Target, an N-acetyltransferase from the Terrabacteria group: MIPSWLQKFADNNGFEAAIIKDGNIFGMIGLHYIDWWNKTTEIGYWLSEEQQGNGIMTRTVNSLIQHCFNELDLNRIIIRAASENTQSCAIPARLGFIEEGILREAQFLHGKYHDLVHYSKLRGDQK

Starting design, an 86-residue minibinder: EILLGRMVYKDYDLTVTLYDSDGNELGERVYEDQELSRKERYKVAVEALNEMADELGLSKDQILLNSNMSEELIKKYAKFVKNIEN

The site combines a target strand, running from Phe15 to Lys21, with a helix bearing Arg59, Thr60, Ser63, Leu64, His67 and Glu71. The binder pairs its fourth strand with the target strand, lays its first helix over target Ile20, Ile25 and Met28, and rests its second against the target helix. All structures and binding effects here are computed, not measured. Replacements are always in the binder, and each candidate is compared with the template, the best design so far.

Q: What does p.Val46Tyr/p.Leu49Glu do in the first helix?

A: It is predicted to destabilize the complex severely. Val46 sits against target Ile20 and Ile25, while Leu49 grazes Ile20. The candidate has no reliable pose, but a bulky ring or a new charge could plausibly disrupt this hydrophobic patch.

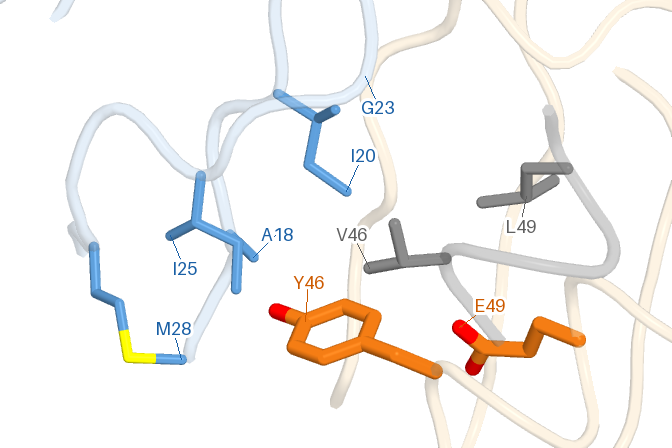
Binder p.Val46Tyr/p.Leu49Glu near target Ile20 and Ile25, with old side chains gray, new ones orange and target residues blue. These views use one predicted model apiece and draw its polar contacts as dashes; the description keeps to bonds found in a majority of the models.

Q: How does p.Leu64Ile/p.Tyr77Phe fare?

A: Predicted affinity rises, making this the template. Binder position 64 still touches target Ile19. Phe77 keeps target Phe15 but loses His67, and binder Ile84 gains a backbone hydrogen bond to target Arg59. Isoleucine's preference for strands may help, though neither replacement is tested alone.

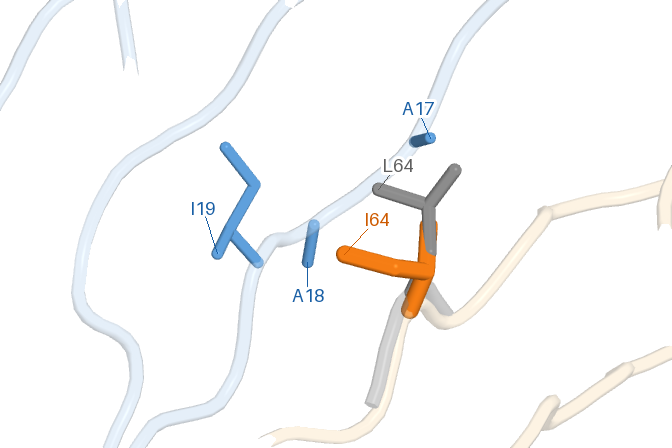
Binder p.Leu64Ile beside target Ala17, Ala18 and Ile19.

Q: And p.Ile64Leu/p.Phe80Leu?

A: This candidate is predicted to bind far more weakly, and its placement is uncertain. It restores the original leucine against target Ile19 and removes a ring lying on target Phe15, Ser63 and Leu64. Leucine may fill that space poorly.

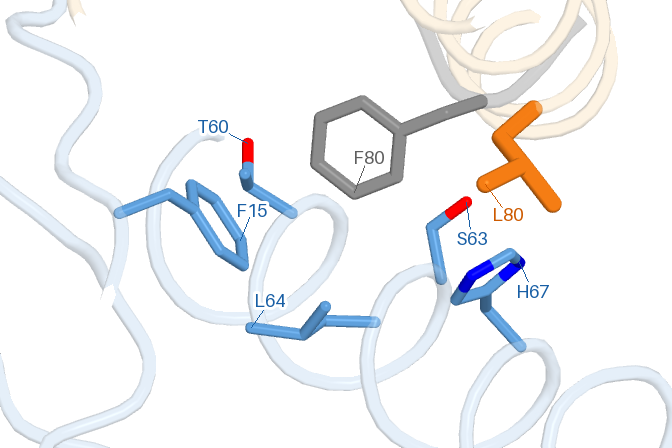
Binder p.Phe80Leu among target Phe15, Ser63, Leu64 and His67.

Q: What follows from p.Asn68Tyr/p.Ile84Thr?

A: Predicted affinity falls sharply, leaving no dependable pose. Binder loop residue Asn68 only brushes target Asn12, whereas Ile84 nestles against target Arg59 and Thr60. Threonine offers less hydrophobic surface there, although the added tyrosine could also be responsible.

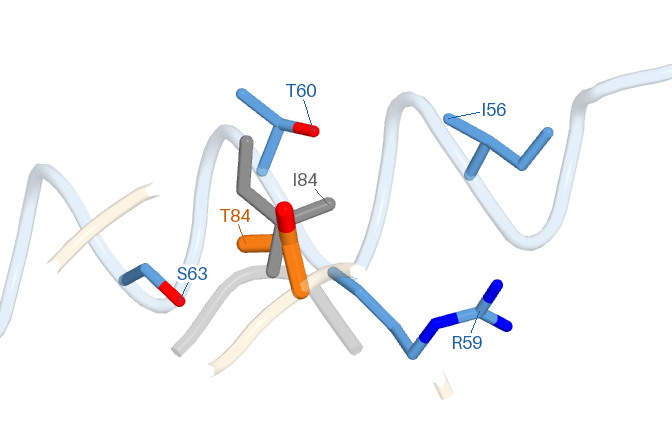
Binder p.Ile84Thr near target Arg59 and Thr60.

Q: What does p.Glu72Pro do in the second helix?

A: Predicted binding is about unchanged, so the template stays. The salt bridge to target Lys8 disappears, as do the binder's Phe80 contact with target Phe15 and Ile84 hydrogen bond to target Arg59. These appear dispensable here.

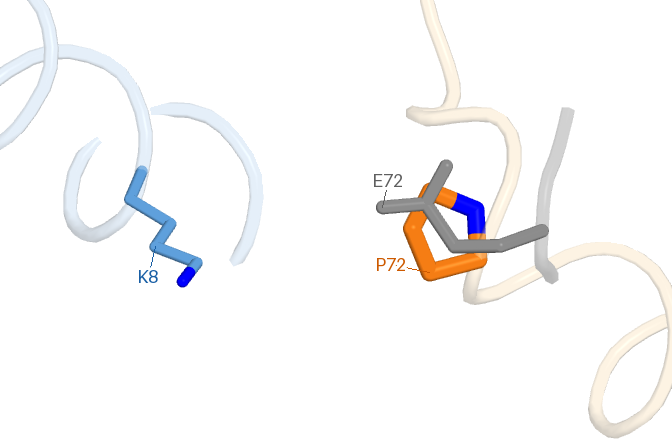
Binder p.Glu72Pro with target Lys8.

Q: How does p.Tyr42Phe/p.Leu65Thr compare?

A: The modelled interaction gets much weaker, with no convincing pose. Binder Tyr42 hydrogen-bonds to target Glu16, which phenylalanine cannot do. Leu65 pairs with the backbone of target Ala18 and covers Ile20, where threonine is smaller and more polar. Either loss could matter.

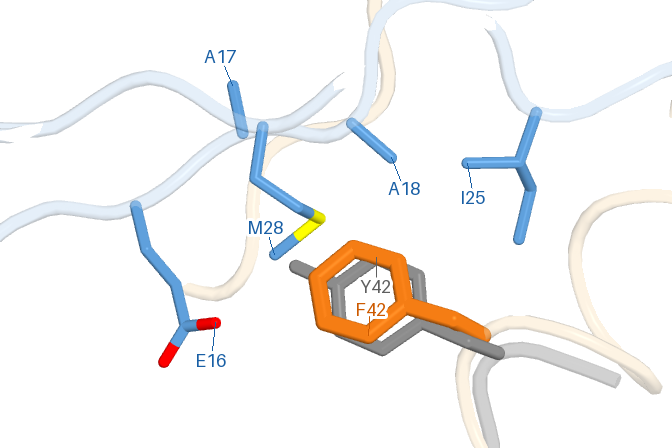
Binder p.Tyr42Phe near target Glu16, Ala18, Ile25 and Met28.

Q: What about p.Lys76Arg/p.Phe77Val?

A: The pair is predicted to diminish binding greatly, and no trustworthy pose emerges. Binder Lys76 lies on target Trp5, and Phe77 on target Phe15. Arginine preserves the charge, so losing the ring is the likelier, though unproven, cause.

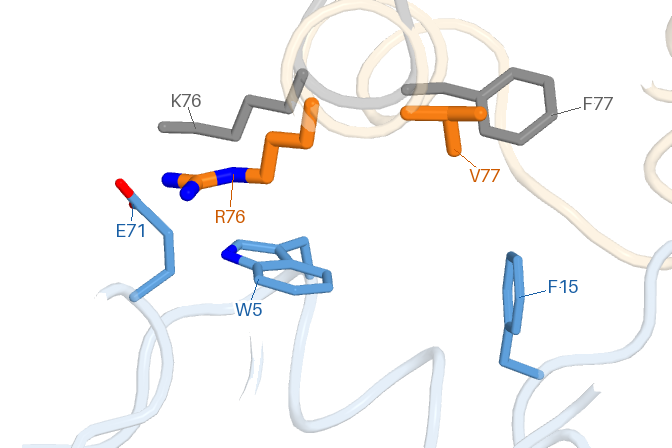
Binder p.Lys76Arg/p.Phe77Val with target Trp5, Phe15 and Glu71.

Q: What is the effect of p.Asp61Ser/p.Phe80Leu?

A: It is predicted to destabilize the complex. Ser61 retains backbone pairing with target Asp22 and removes a like charge beside it. Leu80, however, keeps only the packing against target Ser63 and Leu64, losing Phe15 and the hydrogen bond to Ser63. Binder Ile84 also leaves target Arg59. Both Leu80 candidates lose ground, suggesting that the ring matters.

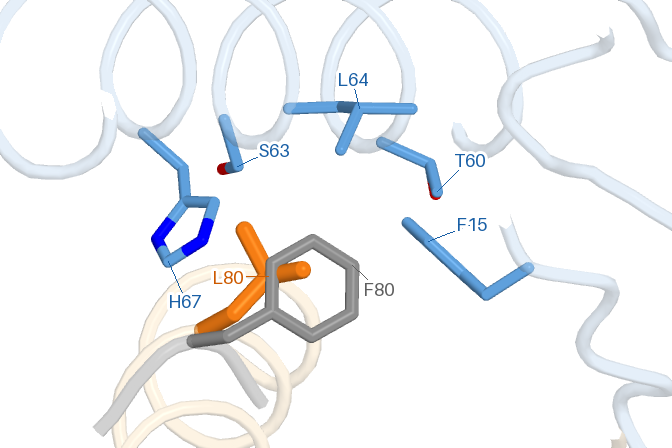
Binder p.Phe80Leu beside target Phe15, Thr60, Ser63 and Leu64.

Q: How does p.Glu72Gln perform?

A: Predicted affinity holds about level, and the template remains. Like proline, neutral glutamine gives up the salt bridge to target Lys8, reinforcing the inference that this charge pair adds little.

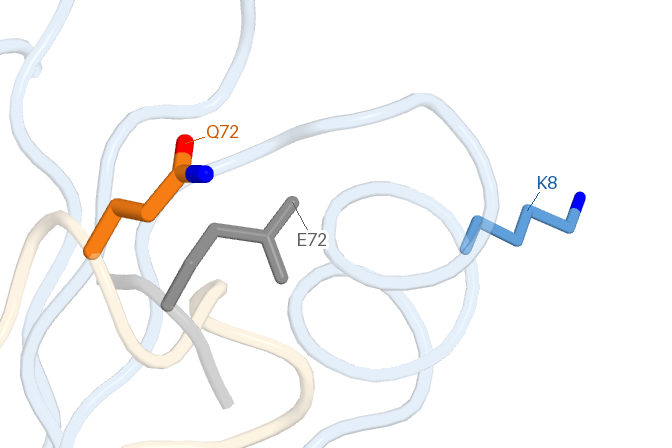
Binder p.Glu72Gln with target Lys8.

Q: What happens with p.Lys60Asp/p.Ile84Trp?

A: The candidate is predicted to bind much more weakly and cannot be placed reliably. Binder loop residue Lys60 pairs with the backbone of target Asp22, which may repel an aspartate. Tryptophan may also crowd target Arg59 and Thr60, where isoleucine fits.

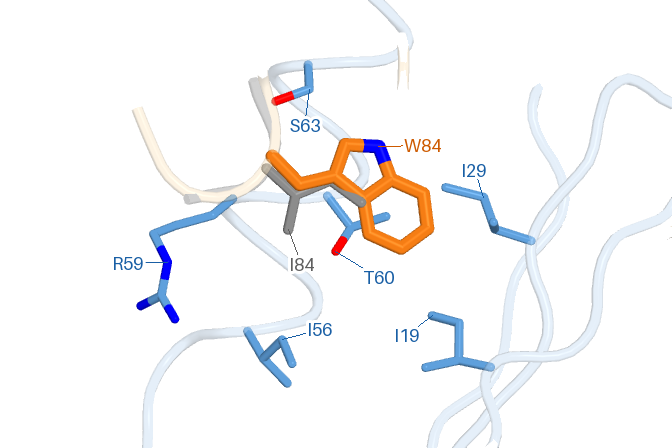
Binder p.Ile84Trp near target Ile56, Arg59, Thr60 and Ser63.

Q: What does p.Gln62Tyr/p.Leu65Ile do in the fourth strand?

A: It is predicted to stabilize the complex and becomes the template. The pose shifts: binder Tyr62 takes over from Ile63 in pairing with and covering target Ile20, which Gln62 hardly reached. Ile65 gives up target Ala18 and Ile20 and only skims Phe15 to Ala17. The strand seems to slip by one residue, an effect that cannot be assigned to either replacement alone.

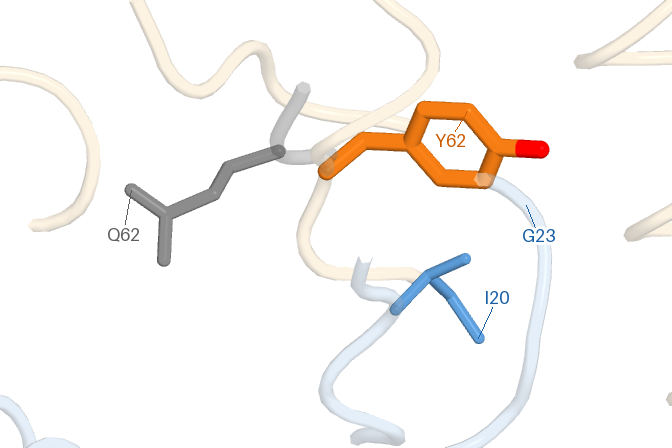
Binder p.Gln62Tyr near target Ile20 and Gly23, with the old binder laid onto the new pose.

Q: And p.Lys60Glu?

A: Predicted affinity falls. Binder Glu60 keeps the backbone hydrogen bonds to target Asp22 and Gly23, so lost contacts offer no explanation. Repulsion from Asp22 is a reasonable inference and also fits the Asp60 candidate.

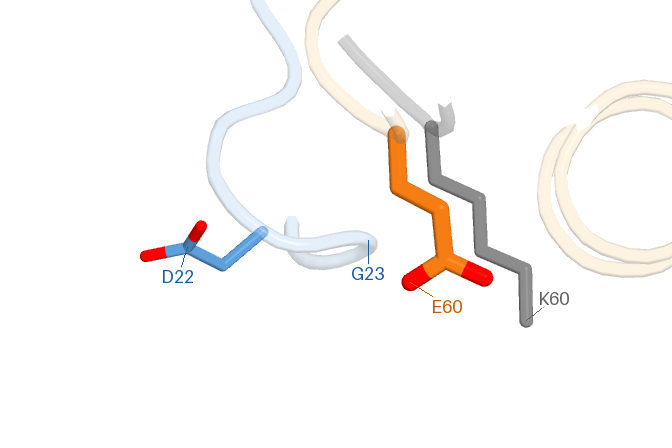
Binder p.Lys60Glu beside target Asp22 and Gly23.

Q: What comes of p.Phe77Tyr?

A: The modelled interaction gets stronger, and Tyr77 enters the template. In this pose both rings touch target Phe15 and His67. The added hydroxyl may suit the polar histidine, but no new contact accounts for the gain.

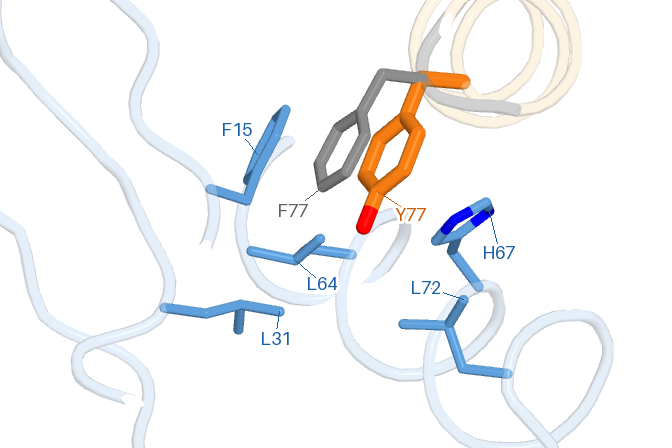
Binder p.Phe77Tyr among target Phe15, Leu31, His67 and Leu72.

Q: How does p.Tyr62Asn fare?

A: It is predicted to diminish binding drastically, with no credible pose. Asparagine could still supply backbone hydrogen bonds, so the shifted strand probably depends on a large hydrophobic side chain covering target Ile20.

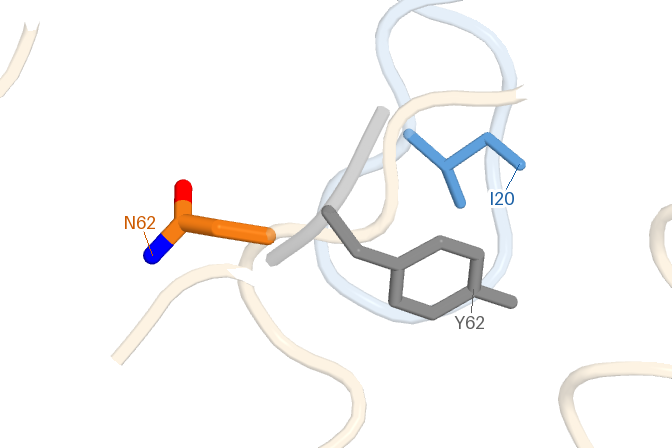
Binder p.Tyr62Asn with target Ile20.

Q: What about p.Tyr62Phe/p.Asn66Gln?

A: Predicted binding barely changes, and neither replacement is kept. Binder Phe62 preserves both contacts with target Ile20, suggesting that the hydroxyl is unnecessary. Gln66 maintains backbone pairing with target Glu16 but loses Asn66's additional hydrogen bond and packing there.

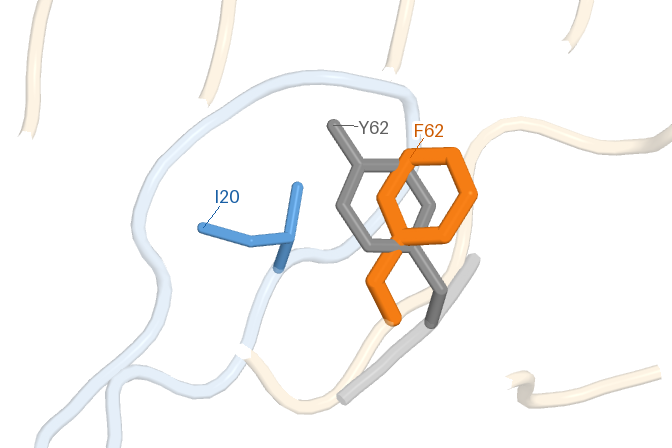
Binder p.Tyr62Phe with target Ile20.

Q: What does p.Tyr62Phe/p.Leu73Phe do?

A: The pair is predicted to boost binding, and both join the template. Binder Phe62 again covers target Ile20. In the second helix, Phe73 reaches target Asn12, whereas leucine had no lasting contact. That extra reach may explain the gain, although Phe73 is not tested alone.

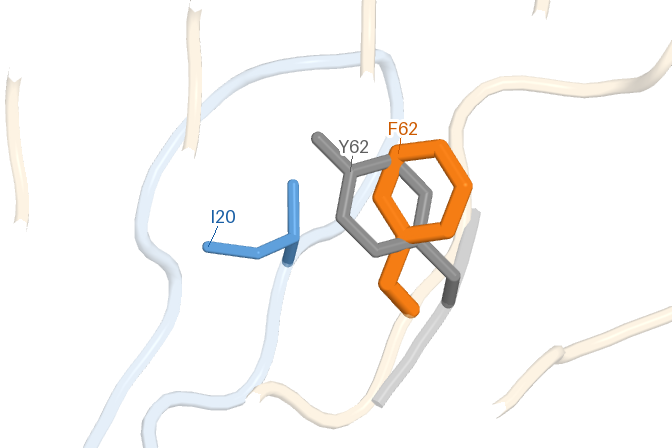
Binder p.Tyr62Phe beside target Ile20.

Q: How does p.Ile63Asn/p.Tyr77Phe compare?

A: Predicted affinity drops steeply, so the template stands. The pose shifts, and binder Asn63 makes only glancing contact where isoleucine lay against target Ile19. Phe77 adds target Leu31 and Leu72, but binder Lys60 loses its pairing with target Asp22, and Asn50 its hydrogen bond to target Gly23. The new contacts apparently cannot compensate for a loosened strand, though the two replacements' shares are unresolved.

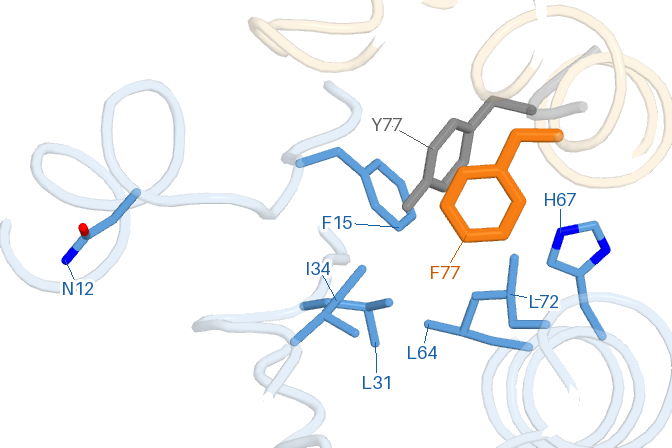
Binder p.Tyr77Phe among target Phe15, Leu31, His67 and Leu72.

The best design carries p.Gln62Phe/p.Leu64Ile/p.Leu65Ile/p.Leu73Phe, with Tyr77 restored. It has a confidently modelled interface and is predicted to bind far more tightly than the start.

Final design: EILLGRMVYKDYDLTVTLYDSDGNELGERVYEDQELSRKERYKVAVEALNEMADELGLSKDFIIINSNMSEEFIKKYAKFVKNIEN

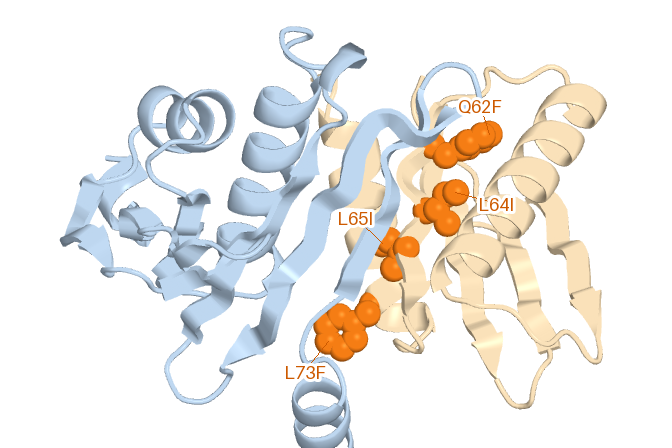
The final complex, target pale blue and binder pale orange, with side chains that differ from the start as orange spheres.

For this target, the predictions favor a binder strand paired along the target's Glu16 to Asp22 edge and lined with hydrophobic side chains. An aromatic ring at binder 62 and Ile64 cover target Ile20, Ile63 meets target Ile19, and Ile65 meets target Phe15. In the first helix, they favor keeping compact Val46 over target Ile20 and Ile25, with Arg38 and Tyr42 as polar partners for target Glu16. In the second, they favor Phe73 by target Asn12, Tyr77 against target Phe15 and His67, Phe80 along the target helix, and Ile84 at target Arg59 and Thr60. Binder position 72 is tolerant.

The clearest things to avoid are an acid at binder 60, near target Asp22, and a small polar residue at 62. The predictions also disfavor asparagine at 63, smaller side chains at 77 or 80, and threonine or tryptophan at 84, though these warnings rest on paired replacements.